The site on thymidine kinase from Acetobacteraceae posed a problem of mixed chemistry: a binder had to cover aromatic rings, methionines and prolines, most of them on loops, while accommodating the polar and charged groups scattered among them. The starting design was a nanobody, and each trial compared one substitution with the incumbent, the best design up to that point. All structures and outcomes were computed from models of the interface, so every statement about binding is a prediction rather than a measurement.

Target sequence: MVRGILTVYAGPMFAGKSAHLLQEHPDVRSTLCLAPAFDTRSGAAIHSRVGLSRPARSVRAWPDDAAEYDHILLDEGHFMIAPHYAGDVVADINRTLDQGIHVSVSGLDTDFMRQAFDVMARLRAMADRYILLQARCHVCGAPAYWTAKKRQTAYVLETGDDDLYEARCESHWAPP

Starting nanobody sequence: EVQLVESGGGLVQAGGSLRLSCVASGIDSSTAFMAWYRQPPGNERDWVATIYFRRKFYADSVKGRFTVSRDNAKNTLYLQMNSLEPEDTATYYCWDFFNKIWGQGTLVTVSS

The two are predicted to dock like this:
Amino acid sequence: MVRGILTVYAGPMFAGKSAHLLQEHPDVRSTLCLAPAFDTRSGAAIHSRVGLSRPARSVRAWPDDAAEYDHILLDEGHFMIAPHYAGDVVADINRTLDQGIHVSVSGLDTDFMRQAFDVMARLRAMADRYILLQARCHVCGAPAYWTAKKRQTAYVLETGDDDLYEARCESHWAPP
Amino acid sequence: EVQLVESGGGLVQAGGSLRLSCVASGIDSSTAFMAWYRQPPGNERDWVATIYFRRKFYADSVKGRFTVSRDNAKNTLYLQMNSLEPEDTATYYCWDFFNKIWGQGTLVTVSS
């Protein structure tokens, strides 16, 4: 049996990772989409900032029926650690590839301190295709590979994250 | 260095409510990827809830009763606990996934 292909879409926030993931395999019937089991207002889906979305199965463990599909799309790979995910998602992906099933993963490669997320670092080491996506620096518009914490200038009471972080290039990134 | 300090624990009757706070301090602190855990007497720490940017994730045993939230200006994570049950009795800890540190904990006791 020919081993499946692992594709990884990595990069900072705002780099379009989920959009690239969703455009890879449009055939819904042969593709299983996986997302974390976040508390959401509606059913599980993978959403992109450009409006693309696909239904997803919310998972806390690798699906027992994964072998019934030709392709698995996994959003938020970096989040698939204990306690949000039971077991070792990288090992699960490896076994799935050994069954000849293709797997594509999107996720943050580094945090806002430029430290690697463990799952994504391990997937990088085994990926057949590793695609490092870029955003635009929120200061100057140049290519940006880093997530940075916004400087707070006024009191903000909220639970959202889009107002908290932005993308920065090498010249404009600084630790919080 | 980063430091987490929990507060808001205490004694409450079943059916009651409490709000726990976890204040994060230090230049490298963040509230973007944090969790609440609890340790019942004589047991291991159990995960309760995670806040991850705009997303929230809850253990099945607390879903619908507990709400995690944050105030980024105060660098504070909250856990609103409603409809408390004696089984919720535990020391509650916050955890920072980026800095990989625990707070000291705050004790919640729910009497029947």

Residues were numbered sequentially along each chain, not by an antibody convention.

Trial 1, serine in place of Phe97 in the binder's CDR3, was predicted to be strongly deleterious. The phenyl ring had rested against the target's Ile81, Pro83 and His84, and without it the nanobody could not be placed reliably. A small hydroxyl side chain probably left too much of this largely nonpolar loop uncovered.

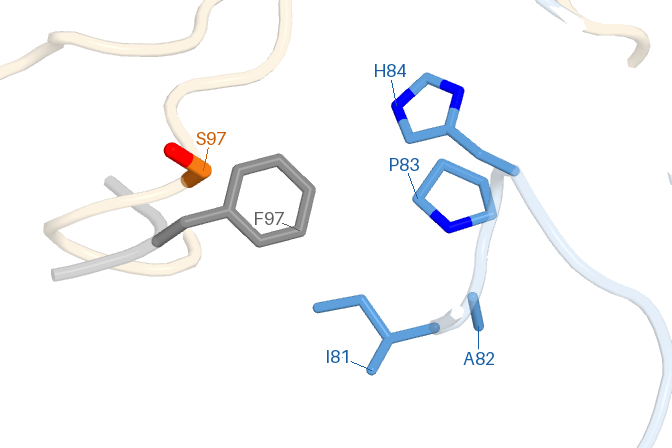
Serine in place of binder Phe97, near target Ile81, Pro83 and His84, with the old side chain in gray, the new one in orange and the target's residues in blue. Dashes in these pictures mark polar contacts in a single prediction; the discussion ignores those that don't recur across predictions.

Trial 2 put asparagine in place of Phe57 in CDR2, and the predicted effect was again strongly deleterious. Phe57 had lain among the target's Ala37, Phe38, Arg60, Phe79 and His84. The variant gave no trustworthy binding arrangement, which suggested that a short polar amide was a poor replacement for hydrocarbon there.

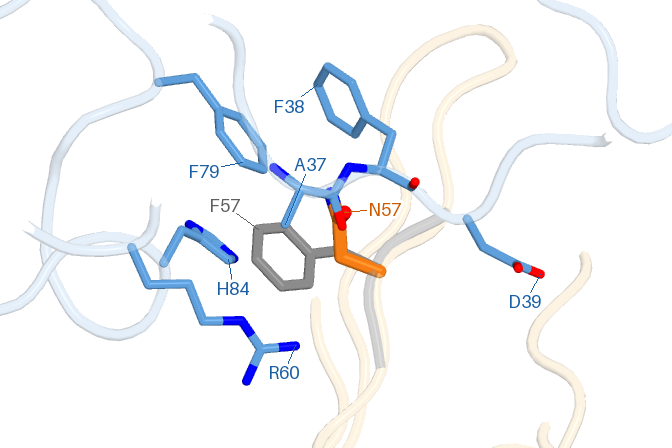
Asparagine in place of binder Phe57, overlaid on the earlier pose beside target Ala37, Phe38, Arg60, Phe79 and His84.

Tyrosine in place of Thr50 in CDR2, in trial 3, was predicted to be highly deleterious. The threonine had touched the target's Phe79 and His84 and formed a hydrogen bond with that histidine. No dependable complex emerged with tyrosine, whose ring was probably too large for the space and would have carried its hydroxyl much farther out.

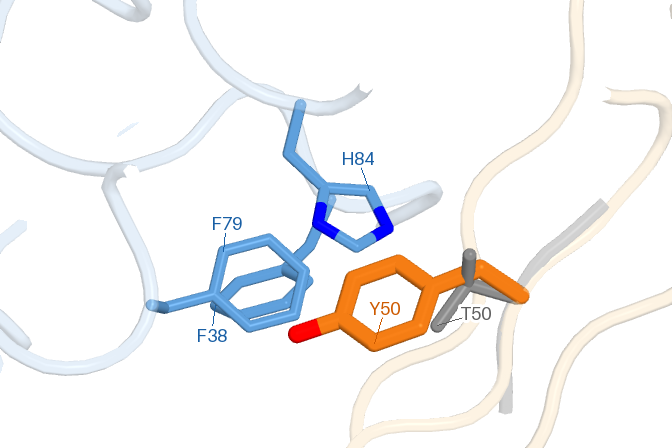
Tyrosine in place of binder Thr50, overlaid on the earlier pose beside target Phe38, Phe79 and His84.

In trial 4, tyrosine in place of the binder's Phe57 was predicted to be strongly deleterious. Only a hydroxyl had been added to the ring beside the target's Ala37, Phe38 and Arg60, yet the binding mode became uncertain. The enclosure may have lacked the room or a suitable partner for that polar tip.

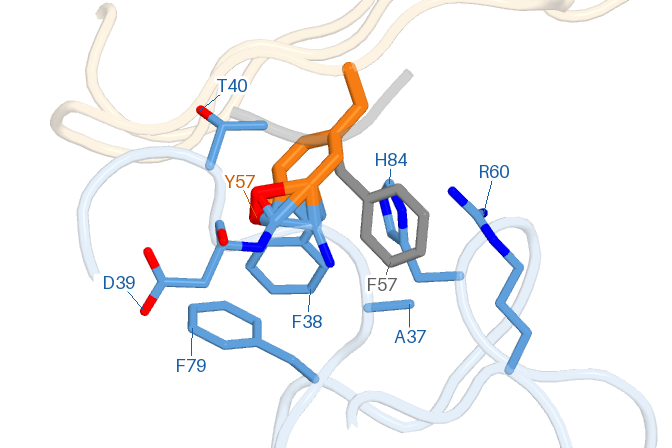
Tyrosine in place of binder Phe57, near target Ala37, Phe38, Asp39, Thr40 and Arg60.

Trial 5, isoleucine in place of the binder's Phe57, was predicted to be beneficial. Isoleucine kept the contacts with the target's Ala37, Phe38, Arg60 and His84 but no longer reached Phe79. Elsewhere, binder Tyr37 parted from target Pro83, and binder Arg54 from target Asp162. These losses did not explain the gain, although a compact, branched hydrocarbon may have fitted more comfortably than the ring. The Ile57 design became the incumbent.

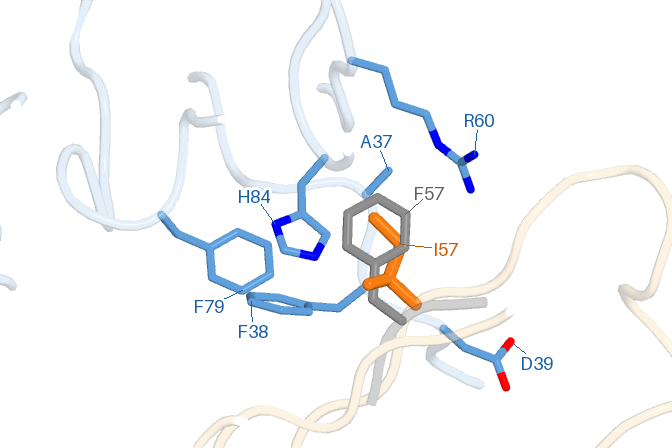
Isoleucine in place of binder Phe57, near target Ala37, Phe38, Arg60, Phe79 and His84.

Lysine in place of the newly adopted Ile57, in trial 6, was predicted to be severely deleterious. The packing around isoleucine gave way to a complex that could not be modelled with confidence. Lysine would have brought a positive charge close to the target's Arg60 and Phe38, so repulsion and the cost of burying that charge were both plausible causes.

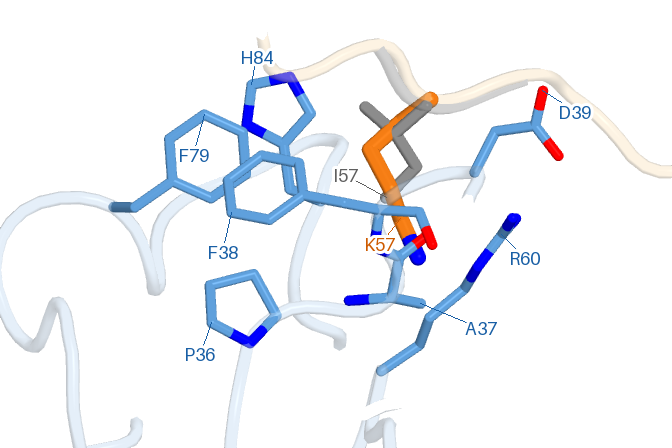
Lysine in place of binder Ile57, overlaid on the earlier pose beside target Ala37, Phe38, Asp39 and Arg60.

Trial 7 placed aspartate in place of Ser29 in CDR1 and was predicted to be deleterious. The serine's backbone hydrogen bond to the target's Lys149 was reduced to a simple contact, and no salt bridge formed despite the opposite charges. Target Phe112 also lost its contact with binder Ser30 and gained one with binder Phe53. The geometry of the loop seemed to matter more than the added charge, and Ser29 stayed.

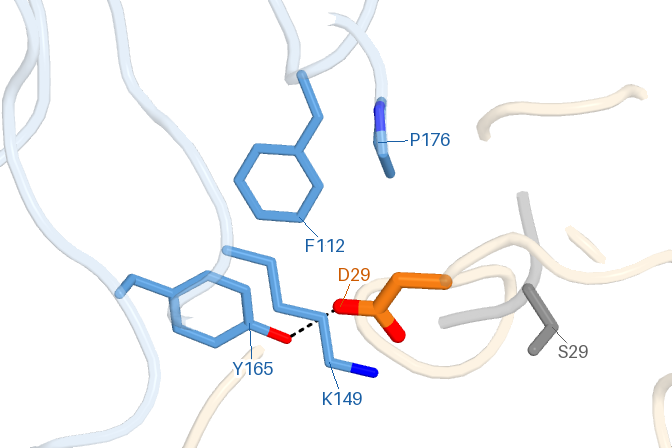
Aspartate in place of binder Ser29, near target Phe112, Lys149, Tyr165 and Pro176.

For trial 8, valine in place of the binder's Thr50, the prediction was strongly deleterious. Valine has nearly the shape of threonine but lacks the hydroxyl for a hydrogen bond to the target's His84. Since so close a mimic found no convincing position on the target, that bond was probably important.

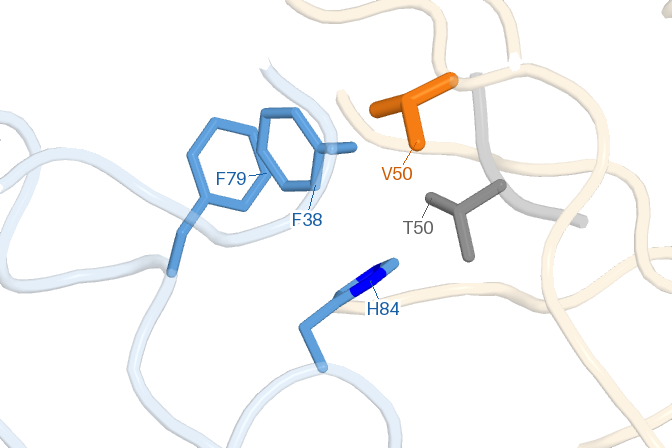
Valine in place of binder Thr50, near target Phe38, Phe79 and His84.

Trial 9 put tryptophan in place of Asp28 in CDR1 and was predicted to be beneficial. Aspartate had touched only the target's Met113, whereas the indole also spread over Phe112, Trp173, Pro175 and Pro176. Binder Asn99 came into contact with Met113 as well. Exchanging a carboxylate for a broad ring likely buried a hydrophobic patch that had been left mostly open. The incumbent now carried both Trp28 and Ile57.

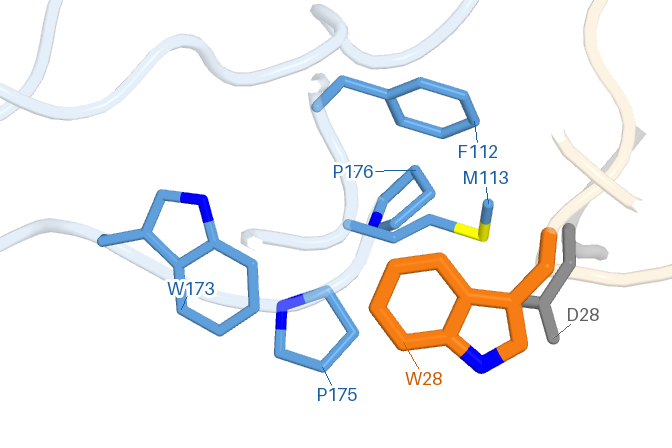
Tryptophan in place of binder Asp28, near target Phe112, Met113, Trp173, Pro175 and Pro176.

Leucine in place of Phe33 in CDR1, in trial 10, was predicted to be highly deleterious. Phenylalanine had sat against the target's Phe79 and His84, but leucine only grazed Phe79. The hydrogen bonds from binder Ser29 and Ser30 to target Lys149 and Tyr165 disappeared, as did the contact of binder Trp28 with target Phe112. New interactions at binder Ala32 and Tyr52, including a hydrogen bond from the latter to target Glu76, did not compensate. The ring apparently helped to seat the whole CDR1 loop.

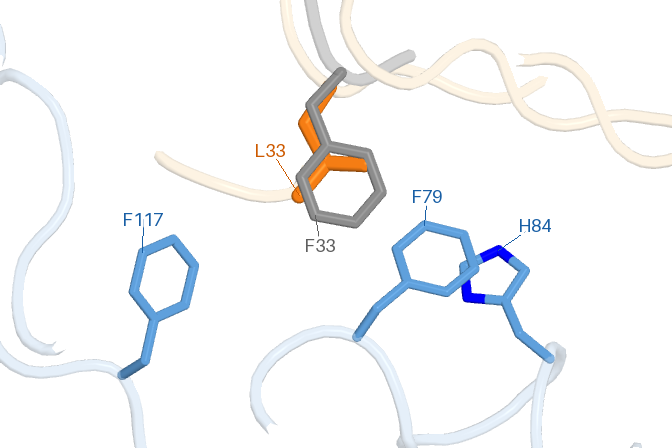
Leucine in place of binder Phe33, near target Phe79, His84 and Phe117.

In trial 11, valine in place of Asn99 in CDR3 was predicted to be deleterious. Both side chains touched the target's Met113, so the local contacts offered no explanation. Binder Trp28 did lose its contact with target Phe112, and the branched valine may have disturbed this neighbouring patch.

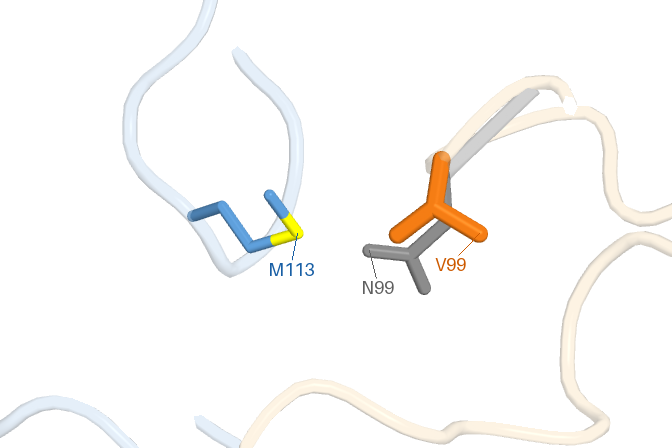
Valine in place of binder Asn99, near target Met113.

Trial 12, arginine in place of Phe53 in CDR2, was predicted to be strongly deleterious. Arginine kept the contacts with the target's Met13 and Asp161 and added a salt bridge to the aspartate, but it gave up Tyr165. Binder Trp28 also drew away from target Phe112 and Trp173, and binder Asn99 from target Met113. The ion pair appeared to be worth much less than the lost packing.

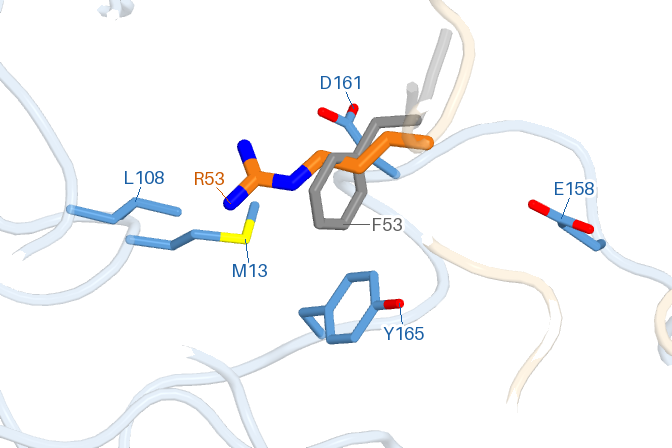
Arginine in place of binder Phe53, near target Met13, Asp161 and Tyr165.

With glutamine in place of the binder's Thr50, trial 13 was predicted to be severely deleterious. The model no longer settled on a credible complex. Glutamine can form hydrogen bonds, but it was probably too long to reproduce threonine's close fit against the target's Phe79 and His84.

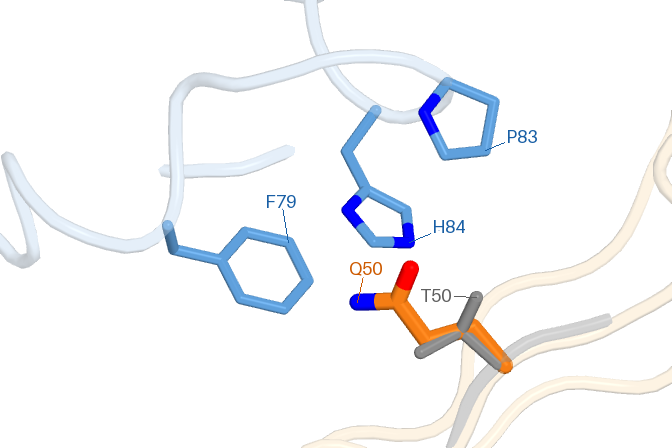
Glutamine in place of binder Thr50, overlaid on the earlier pose beside target Phe79, Pro83 and His84.

Trial 14 introduced asparagine in place of Ser30 in CDR1, with a strongly deleterious predicted effect. Asparagine retained both the contact with the target's Phe112 and the hydrogen bond to Tyr165, and it also reached Lys149. However, binder Trp28 lost target Trp173, and binder Asn99 lost target Met113. The larger side chain may have displaced the loop, although the contacts did not fully account for so large a penalty.

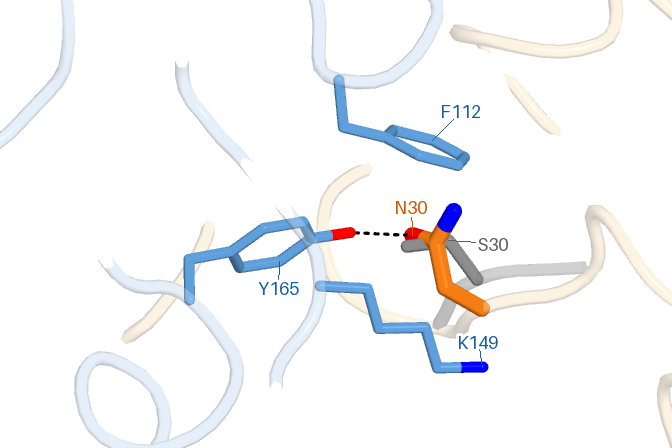
Asparagine in place of binder Ser30, near target Phe112, Lys149 and Tyr165.

Leucine in place of the binder's Thr50, in trial 15, was predicted to be highly deleterious. It left the nanobody's placement unresolved, as tyrosine, valine and glutamine had. Leucine presumably combined excess bulk beside the target's Phe79 with the loss of the hydrogen bond to His84.

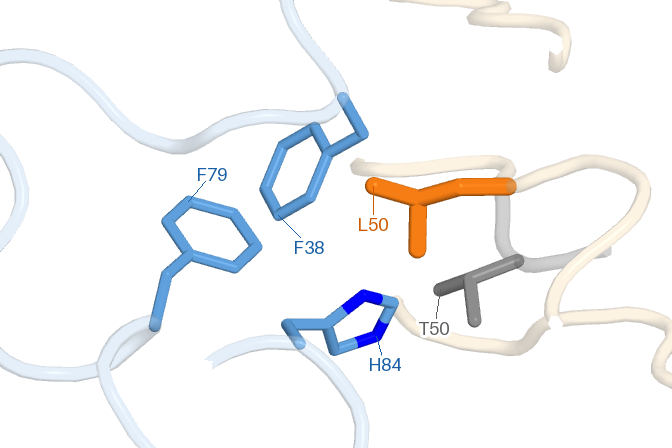
Leucine in place of binder Thr50, near target Phe38, Phe79 and His84.

The best design overall was therefore the incumbent from trial 9, with tryptophan in place of Asp28 and isoleucine in place of Phe57. Together these substitutions were predicted to be strongly beneficial relative to the start, and the interface was modelled with confidence.

Final nanobody sequence: EVQLVESGGGLVQAGGSLRLSCVASGIWSSTAFMAWYRQPPGNERDWVATIYFRRKIYADSVKGRFTVSRDNAKNTLYLQMNSLEPEDTATYYCWDFFNKIWGQGTLVTVSS

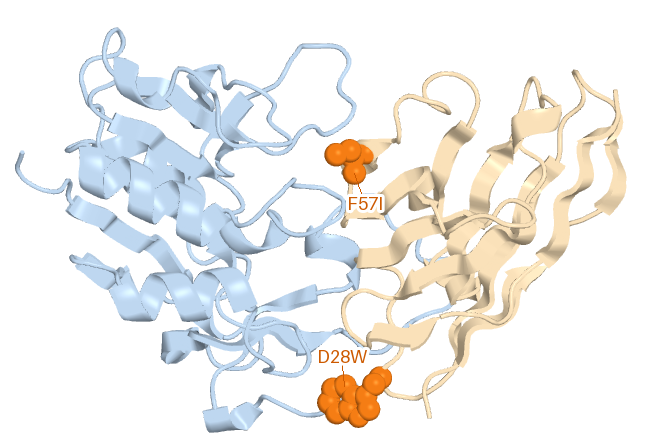
The whole final complex, with the target in pale blue, the binder in pale orange and the binder's Trp28 and Ile57 side chains as orange spheres.

The predictions favored a binder that covered two largely hydrophobic regions with side chains of the appropriate shape. Around the target's Phe38, Phe79, Pro83 and His84, that meant aromatic rings at binder positions 33 and 97 and a nonpolar residue at 57, where isoleucine was preferred to phenylalanine. Around the target's Phe112, Met113 and Trp173, it meant a broad aromatic side chain at binder position 28, with another ring at 53 against the target's Met13 and Tyr165.

Between these anchors, the predictions favored small polar binder residues: Thr50 hydrogen-bonded to target His84, Ser30 to target Tyr165 and Ser29, through its backbone, to target Lys149. Asparagine was also preferred to valine at 99. The changes to avoid were added bulk or a missing hydroxyl at 50, polar or charged groups at 57, a larger residue at 30, and the removal of the rings at 33, 53 or 97. Charges placed opposite the target's Lys149 or Asp161 did not improve predicted binding when they came at the expense of an existing hydrogen bond or aromatic contact.